The target is phosphinothricin N-acetyltransferase from Victivallis vadensis.

Target sequence: MKQNEFHIRLATPNDGGSVAEIYNHYIANSTATFAEEPYPPEKMAEKIRRIREEHGVYLLVEAGDGAVAGFACADAFRNLGANRLAELSIYFAPPYTGRGWGEPLLKQLIAELRNDRFYAGLMAVITADNGPSLRFHRRFGFLDAGQWKNAACKHSRWCDVQVLQFPLFTPVP

Starting minibinder: MSEVRRLLAELKRRNPEARFVDADGNPLSDDEVVAALEAGEGSASQIRLLFRAETVTEEDFRLHRDMRRAAGLPAQFPVTVRR

The predicted pose of the binder on its target:
Amino acid sequence: MKQNEFHIRLATPNDGGSVAEIYNHYIANSTATFAEEPYPPEKMAEKIRRIREEHGVYLLVEAGDGAVAGFACADAFRNLGANRLAELSIYFAPPYTGRGWGEPLLKQLIAELRNDRFYAGLMAVITADNGPSLRFHRRFGFLDAGQWKNAACKHSRWCDVQVLQFPLFTPVP
Amino acid sequence: MSEVRRLLAELKRRNPEARFVDADGNPLSDDEVVAALEAGEGSASQIRLLFRAETVTEEDFRLHRDMRRAAGLPAQFPVTVRR
């Protein structure tokens, strides 16, 4: 396998442990996620299975050596029957950040969501002080969709939250 | 021309840097790619589509999906990307 290559594939429930390991790093060490408790591997496996059976998408990145390097998923933004917005989560394990792998991963996620034509928009919900993430999403084409003041409190620190939206399709009247 | 071959030609026209390679990374001819995809999942799993991160587009991912569907393969599939 070439060292500068990576593979994008669908996550399966068997990936729950590897995905949870990445996500739990950010739970413990950042405000990049609003979750505060470790996400159990079996709960991650269950989430992957549910998303595969519904309108969501769950993608995994493998590095050239087979290591799980990152993931991206889209799941319902609201738990309401009329909801047509998905929420994006995209994370890389620390050794694999800063390599420019996020853009192709997100392009494939969007291609899958557009093929399904269920969600009309993809939301990113990001702490307002996360400059790198905001630049990434804005450069990709996400549009500002409001800012929520003091919307999260993690590690005893209050955070404003920037909401961004990427259109997937425009409903025909 | 088969639908697989037609879609392969469109993918290459849109993204000239896209390549199908074998497990060792050696490039494959169009005839070899079409034959491998149309022979079924066993043969299709021995080749991979390589994109460059700098040039790959959403439409390239869609064309790859369409190509696999035309060959009777699972539409969602792994791809390889290089920086």
């Amino acid at each position: 396998m070439k060292q500068n290559e990576f593979h994008i594939r669908l996550a399966t429930p068997n990936d729950g442990g590897s995905v949870a390991e990445i996500y739990n790093h950010y739970i413990a060490n950042s405000t990049a996620t609003f979750a505060e408790e470790p996400y159990p591997p079996e709960k991650m496996a269950e989430k992957i299975r549910r998303i595969r059976e519904e309108h969501g998408v769950y993608l995994l990145v493998e590095a050239g050596d087979g290591a799980v390097a990152g993931f991206a998923c889209a799941d319902a933004f609201r738990n309401l029957g009329a909801n047509r917005l998905a929420e994006l989560s995209i994370y890389f394990a620390p050794p694999y950040t800063g390599r420019g792998w996020g853009e192709p991963l997100l392009k494939q996620l969007i291609a899958e969501l557009r093929n399904d034509r269920f969600y009309a928009g993809l939301m990113a919900v990001i702490t307002a002080d996360n400059g790198p993430s905001l630049r990434f999403h804005r450069r990709f084409g996400f549009l500002d969709a409001g800012q929520w003041k003091n919307a999260a409190c993690k590690h005893s620190r209050w955070c404003d939250v920037q909401v961004l939206q990427f259109p997937l399709f425009t409903p025909v009247p | 021309m088969s639908e697989v071959r037609r879609l392969l030609a469109e993918l290459k026209r849109r993204n000239p840097e896209a390549r199908f390679v074998d497990a060792d990374g050696n490039p494959l001819s169009d005839d070899e790619v079409v034959a491998a995809l149309e022979a079924g999942e066993g043969s299709a799993s021995q080749i991979r589509l390589l994109f460059r991160a700098e040039t790959v587009t959403e439409e390239d991912f869609r064309l790859h999906r369409d190509m696999r569907r035309a060959a009777g393969l699972p539409a969602q599939f792994p791809v390889t990307v290089r920086r």

Every structure described here, and every gain, loss or neutral effect, is a computational estimate rather than a measurement.

Problem: In the starting binder, Arg65 on helix 4 forms a salt bridge with target Glu112 and rests against Asn115. Binder Thr57 grazes target Lys107, and binder Arg82 lies against target Asn4 and Glu5. What does p.Thr57Asn + p.Arg65Tyr + p.Arg82Thr do?

Solution: Predicted affinity decreases sharply, and the mutant cannot be placed reliably on the target. Tyrosine has no positive charge to offer Glu112, which may matter, but the changes arrive together and none can be singled out.

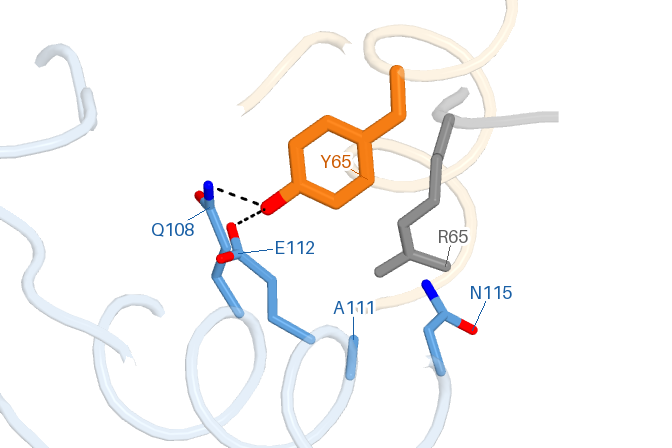
p.Arg65Tyr near target Gln108, Ala111, Glu112 and Asn115, with the old side chain in gray, the new one in orange and target residues in blue. Only one of the repeated predictions is pictured each time, with dashes for its possible hydrogen bonds; only those that persist from model to model count as bonds in the text.

Problem: Binder Pro78, in the loop before strand 3, only brushes target Ile8 and Arg9. How does p.Pro78Glu fare?

Solution: It is predicted to impair binding. The binder shifts, leaving Glu78 in faint contact with target Asn115. Binder Arg48 reaches target His7, but binder Arg65 loses its packing on Asn115, Val79 its packing on Ile8, and Arg83 its backbone pairing with Asn4. In this sequence, proline's rigidity may help position the strand.

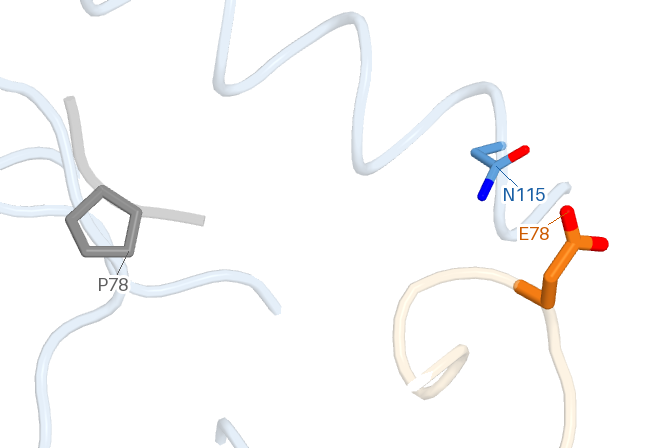
p.Pro78Glu and target Asn115, with the earlier binder superimposed on the new pose.

Problem: Binder Ala53 sits in a loop, just within reach of target Pro104. What follows from the larger side chain of p.Ala53Val?

Solution: The change is predicted to be deleterious. Val53 does pack against target Phe6 and Pro104, but binder Val79 loses its packing on Ile8, and binder Arg83 loses both its backbone pairing with Asn4 and its contact with Gly100. The added bulk plausibly nudges strand 3 out of place.

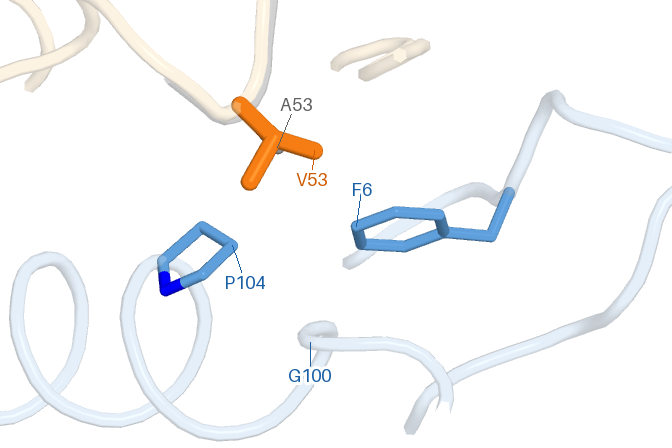
p.Ala53Val beside target Phe6, Gly100 and Pro104.

Problem: Binder Val81, on strand 3, makes a backbone hydrogen bond with target Phe6 while its side chain packs against Phe6 and Pro104. What is the effect of p.Val81Glu?

Solution: Predicted affinity falls steeply, and no dependable complex emerges. Valine favors strands and suits these nonpolar neighbors. Glutamate would probably have to give up water there with no positive partner to compensate.

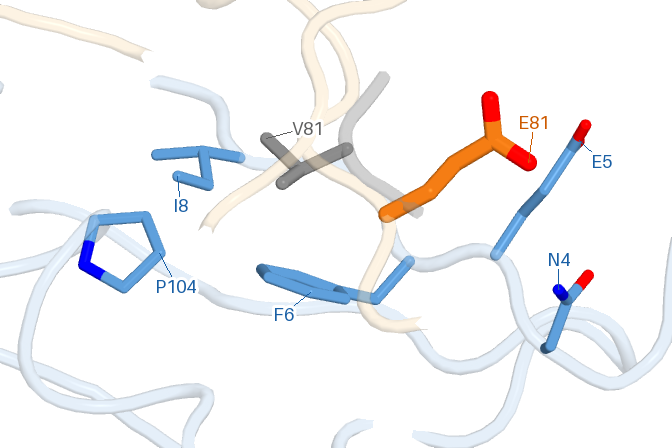
p.Val81Glu among target Asn4, Glu5, Phe6, Ile8 and Pro104, with the mutant overlaid on the parent's pose.

Problem: On binder helix 4, Glu58 packs against target Ala111 and forms a salt bridge with Arg114, while Arg65 pairs with target Glu112. Binder Arg83 hydrogen-bonds to target Asn4 and the Arg99 backbone, and touches Gly100 and Trp101. What about p.Glu58Asp + p.Arg65Met + p.Arg83Pro?

Solution: The combination is predicted to impair binding severely, and the binder's position becomes uncertain. Aspartate has a shorter reach, methionine has no charge, and proline lacks the backbone NH used in strand pairing. Any of these could contribute.

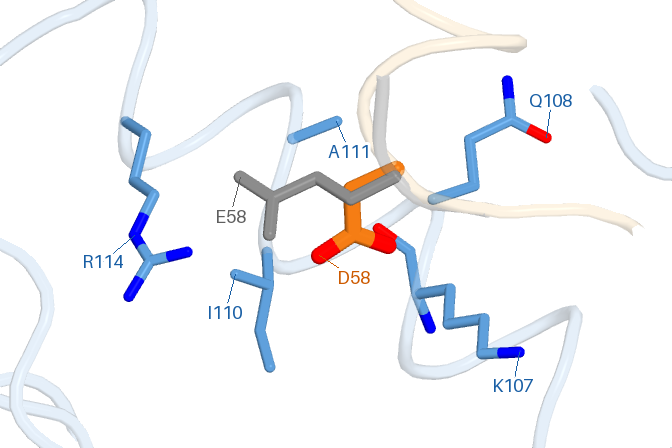
p.Glu58Asp near target Lys107, Ala111 and Arg114, with the mutant overlaid on the parent's pose.

Problem: Binder Leu50, on strand 2, makes only glancing contact with target Glu5. What happens with p.Leu50Phe?

Solution: Predicted affinity decreases greatly, with no trustworthy pose. So faint a contact does not explain the loss. Perhaps the aromatic ring is too large for the binder's own packing.

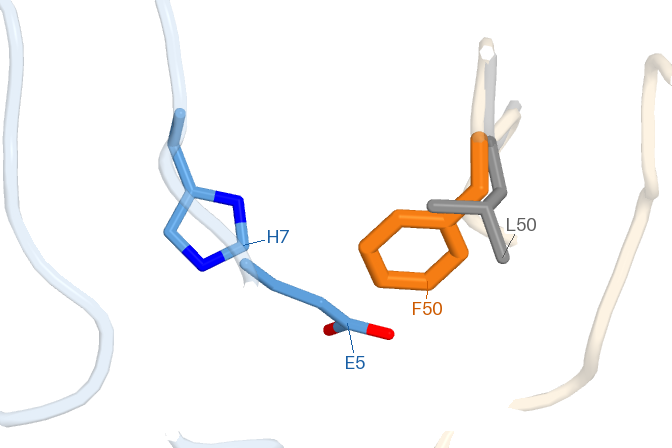
p.Leu50Phe near target Glu5 and His7, with the mutant overlaid on the parent's pose.

Problem: Binder Glu58 lies against target Ala111 and Arg114 and pairs with the arginine's charge. How does p.Glu58Phe compare with the parent sequence, still the starting design?

Solution: It is predicted to be strongly deleterious, and again the binder finds no settled position. This time the change is isolated. Phenylalanine cannot make the salt bridge and is bulkier, so both the charge and the shape of glutamate may count.

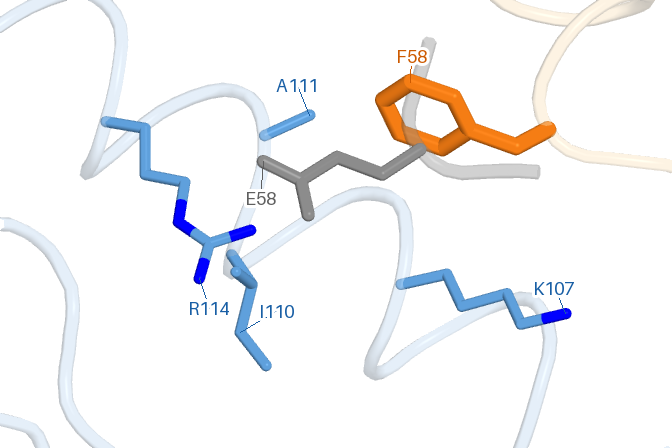
p.Glu58Phe with target Lys107, Ile110, Ala111 and Arg114.

Problem: Binder His64, on helix 4, has no lasting contact with the target. In the binder's loop, Gln76 packs against target Leu10 and hydrogen-bonds to Glu112, and Pro78 skims Ile8 and Arg9. What does p.His64Tyr + p.Gln76Asp + p.Pro78Glu do?

Solution: It is predicted to improve binding, and this mutant becomes the parent sequence. Asp76 keeps the Leu10 contact and forms a salt bridge with target Arg52, Glu78 packs against target His7 and Arg9, and Tyr64 stays clear of the target. Binder Arg69 gains a hydrogen bond to target Asn115, although binder Val79 loses its packing on Ile8. An acidic loop plausibly suits the nearby target arginines. Yet p.Pro78Glu alone is predicted to be deleterious, so its effect may depend on its companions, and no single change can claim the gain.

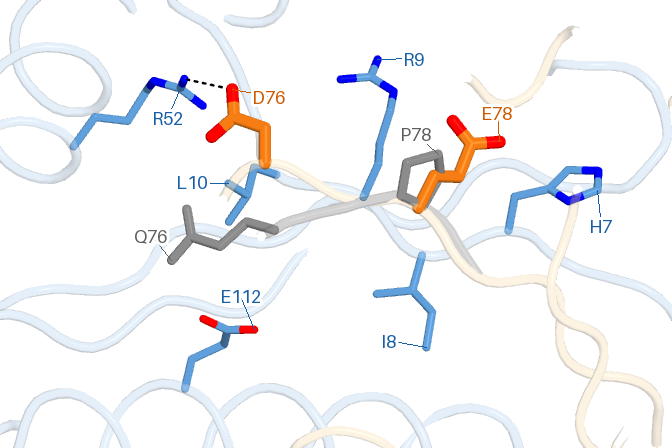
p.Gln76Asp and p.Pro78Glu with target His7, Arg9, Leu10, Arg52 and Glu112.

Problem: In this parent, the binder's terminal Arg83 pairs backbone to backbone with target Asn4, packs against Asn4 and Gly100, and hydrogen-bonds to the Arg99 backbone. What is expected of p.Arg83Gln?

Solution: Predicted affinity increases, and the change is carried forward. Gln83 keeps the Asn4 contacts and the bond to Arg99 but no longer packs on Gly100. Elsewhere, binder Arg65 gains a hydrogen bond to target Asn115. The position appears to need hydrogen bonding more than charge, and a shorter neutral side chain may sit more comfortably near target Arg99.

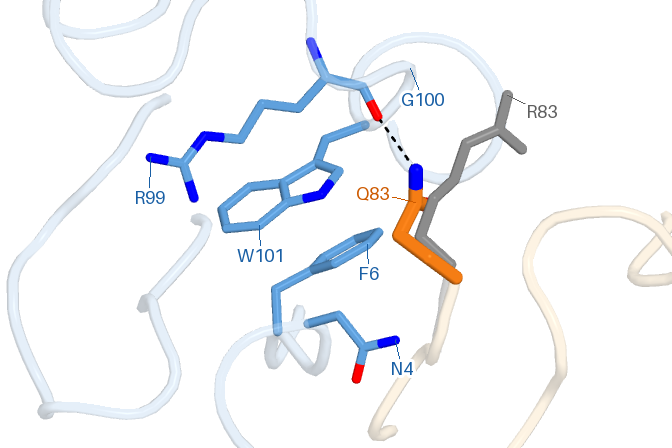
p.Arg83Gln with target Asn4, Arg99, Gly100 and Trp101.

Problem: Binder Arg48, on strand 2, forms a salt bridge with target Glu5 in the starting design, but in the present parent it only brushes Glu5 and His7. What comes of p.Arg48Trp?

Solution: The change is predicted to impair binding drastically, leaving no credible placement. Even a loosely held arginine may provide useful attraction to Glu5. Tryptophan removes that charge and adds a large ring that could be hard to accommodate.

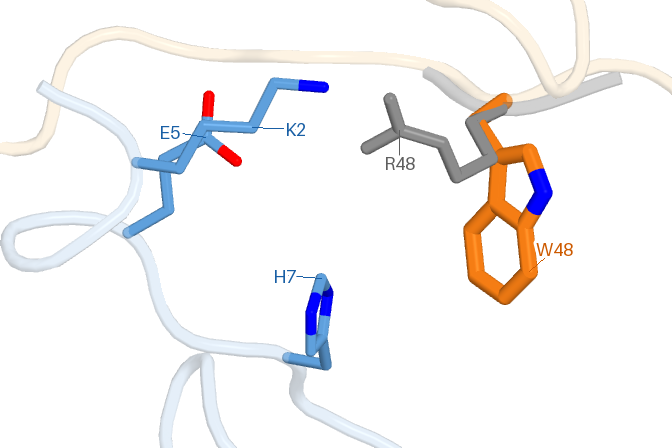
p.Arg48Trp near target Lys2, Glu5 and His7, with the mutant overlaid on the parent's pose.

Problem: Binder Asp76 rests against target Leu10 and forms a salt bridge with Arg52. How does p.Asp76Ser perform?

Solution: Predicted affinity decreases, so Asp76 stays. Ser76 has no salt bridge and hardly reaches Leu10, and binder Arg65 loses its hydrogen bond to target Asn115. This supports a role for aspartate in the earlier combined gain, probably through its pairing with Arg52.

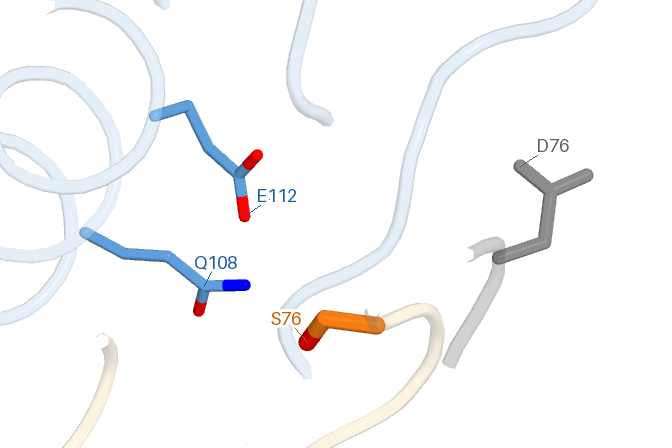
p.Asp76Ser with target Gln108 and Glu112, the earlier binder superimposed on the new pose.

Problem: Binder Leu50 still sits at the fringe of the interface, grazing target Glu5. What does p.Leu50Ile do?

Solution: It is predicted to be beneficial and joins the parent sequence. Ile50 touches Glu5 just as lightly, so the contacts offer no explanation. Isoleucine matches leucine in size, unlike phenylalanine, and its branching near the backbone favors strands. It may therefore steady the binder's own sheet.

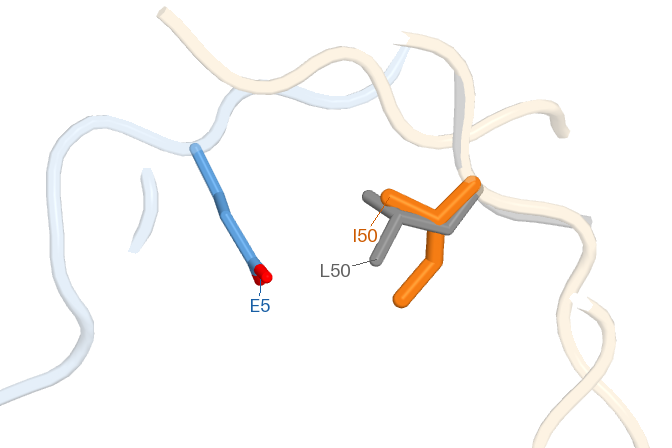
p.Leu50Ile beside target Glu5.

Problem: Binder Val21, on strand 1, makes no persistent contact with the target. What is the effect of p.Val21Thr?

Solution: The change is predicted to be neutral and is not kept. Thr21 also stays off the target, and binder Arg65 loses a hydrogen bond to the target Ala111 backbone with little apparent cost. Threonine's similar shape probably makes it an easy substitute.

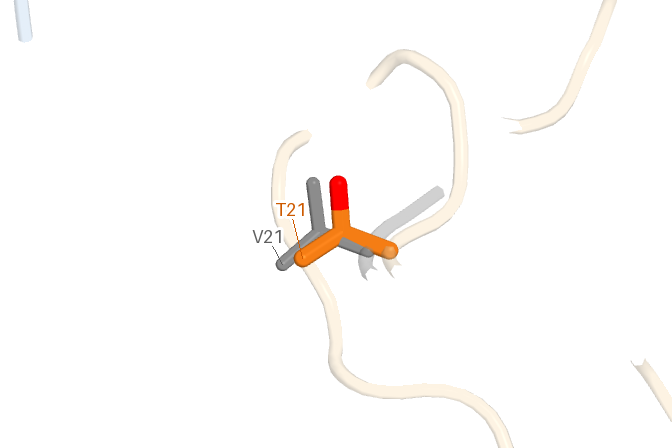
p.Val21Thr, with no target residue near enough to show.

Problem: In the current parent, binder Arg48 forms a salt bridge with target Glu5, binder Arg69 hydrogen-bonds to target Asn115, and binder Arg82 packs against target Gln3 and Glu5. What about p.Arg48Glu + p.Arg69Lys + p.Arg82Phe?

Solution: Predicted affinity drops substantially. Glu48 puts a negative charge beside Glu5, Lys69 has no stable contact, and Phe82 keeps only the packing on Glu5. Binder Gln83 gains contact with target Trp101, but binder Arg65 loses its hydrogen bonds to Ala111 and Asn115 and its packing on Glu112. Repulsion at position 48 is a reasonable suspect, though this mutant cannot separate it from the other changes.

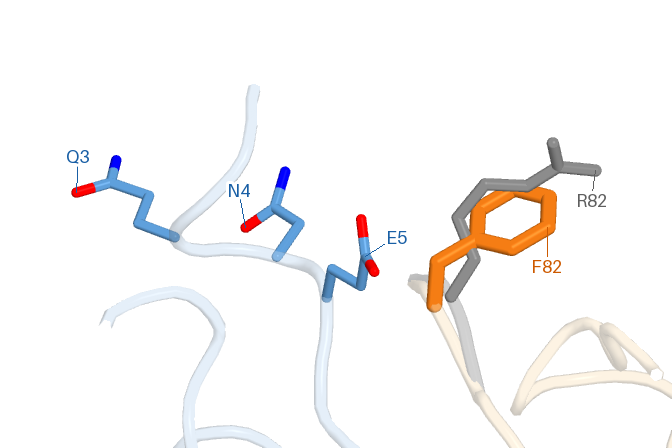
p.Arg82Phe with target Gln3, Asn4 and Glu5.

Problem: Binder Ala9 lies on helix 1, with no steady hold on the target. What follows from adding a charge with p.Ala9Glu?

Solution: Predicted affinity is essentially unchanged, and the parent is retained. Glu9 does not engage the target either, which probably explains the tolerance. Binder Arg65 loses its hydrogen bonds to target Ala111 and Asn115, suggesting that these bonds are not decisive by themselves.

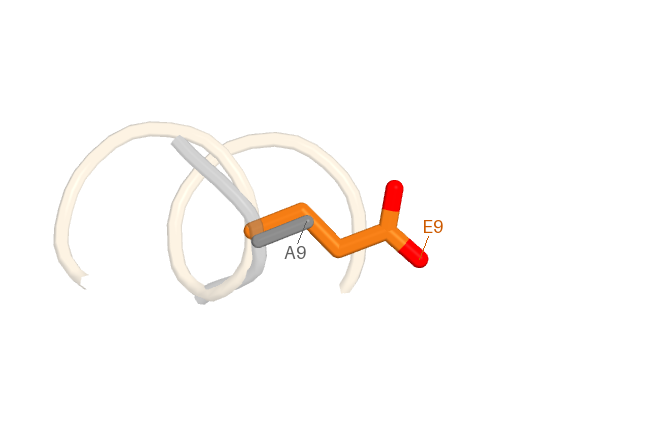
p.Ala9Glu, with no target residue within the view.

Problem: Binder Phe61, on helix 4, packs against Lys107 and Gln108 of a target helix. How does the larger ring of p.Phe61Trp fare?

Solution: It is predicted to be highly deleterious. Trp61 keeps those contacts and adds target Ile8, while binder Gln83 picks up target Trp101, so the contacts alone do not account for the result. The larger ring may strain a space that phenylalanine already fills well.

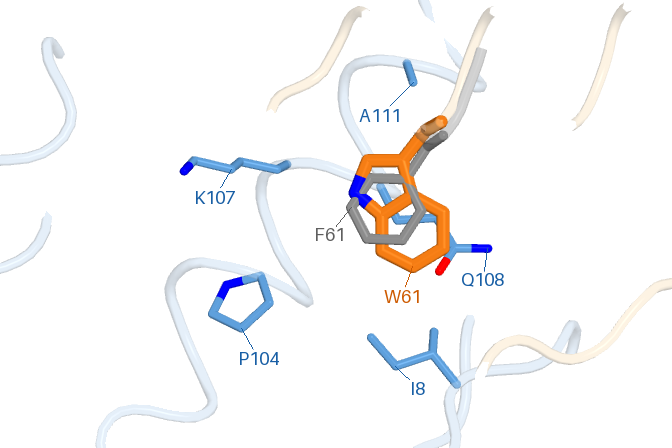
p.Phe61Trp among target Ile8, Pro104, Lys107, Gln108 and Ala111.

Problem: Binder Arg48 remains paired with target Glu5. What does p.Arg48Tyr do?

Solution: It is predicted to impair binding heavily. Tyr48 makes no lasting contact with the target. Binder Arg82 takes up a salt bridge with Glu5 and binder Val56 packs on target Pro104, while binder Arg65 loses its packing on Glu112. The replacement salt bridge apparently does not compensate. Every substitution tried at position 48 removes the positive charge and appears in a mutant with much lower predicted affinity, which suggests that the charge is valuable at this particular spot.

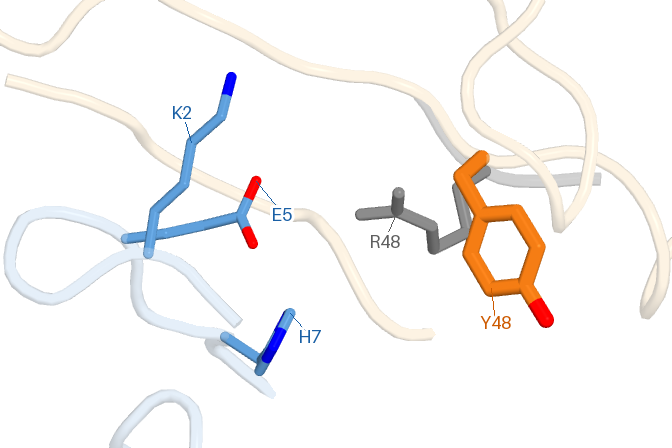
p.Arg48Tyr with target Lys2, Glu5 and His7.

The best design overall carries p.Leu50Ile + p.His64Tyr + p.Gln76Asp + p.Pro78Glu + p.Arg83Gln. Its predicted binding is far better than that of the starting design, and its interface is modelled with confidence.

Final sequence: MSEVRRLLAELKRRNPEARFVDADGNPLSDDEVVAALEAGEGSASQIRLIFRAETVTEEDFRLYRDMRRAAGLPADFEVTVRQ

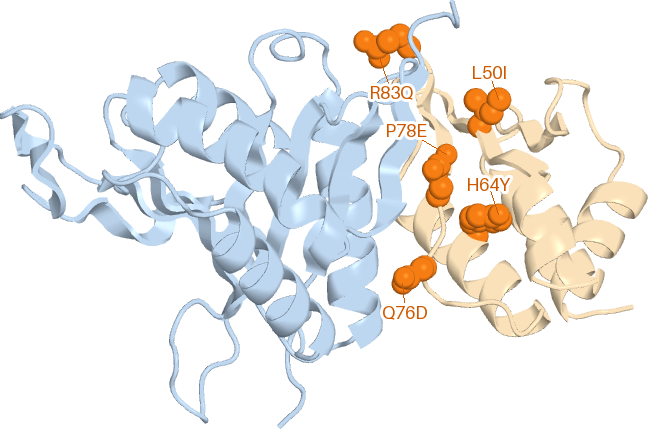
The final complex, with the target in pale blue, the binder in pale orange and side chains that differ from the start as orange spheres.

For this target, the predictions favor a binder that lays a strand along the target's backbone, with Val79, Val81 and Gln83 pairing with target Ile8, Phe6 and Asn4, and Thr80 hydrogen-bonding to His7. Position 81 suits a compact nonpolar side chain against Phe6 and Pro104, and position 83 suits glutamine over arginine. Against the target's helix, they favor phenylalanine at binder position 61, resting on Lys107 and Gln108.

They also favor complementary charges, with binder Arg48 facing target Glu5, Glu58 facing Arg114, and Asp76 facing Arg52. Binder Arg65 pairs with Glu112 and joins Arg69 in bonding to Asn115, though neither is changed in isolation. Binder Glu78 hydrogen-bonds to His7 but lies near the like charge of target Glu62, and is favored only in combination. At the interface's edge, isoleucine is preferred at position 50.

The predictions disfavor negative charge at binder position 81, aromatic replacements at 48 and 58, serine at 76, and extra bulk at 50, 53 and 61, even where a larger side chain touches more of the target.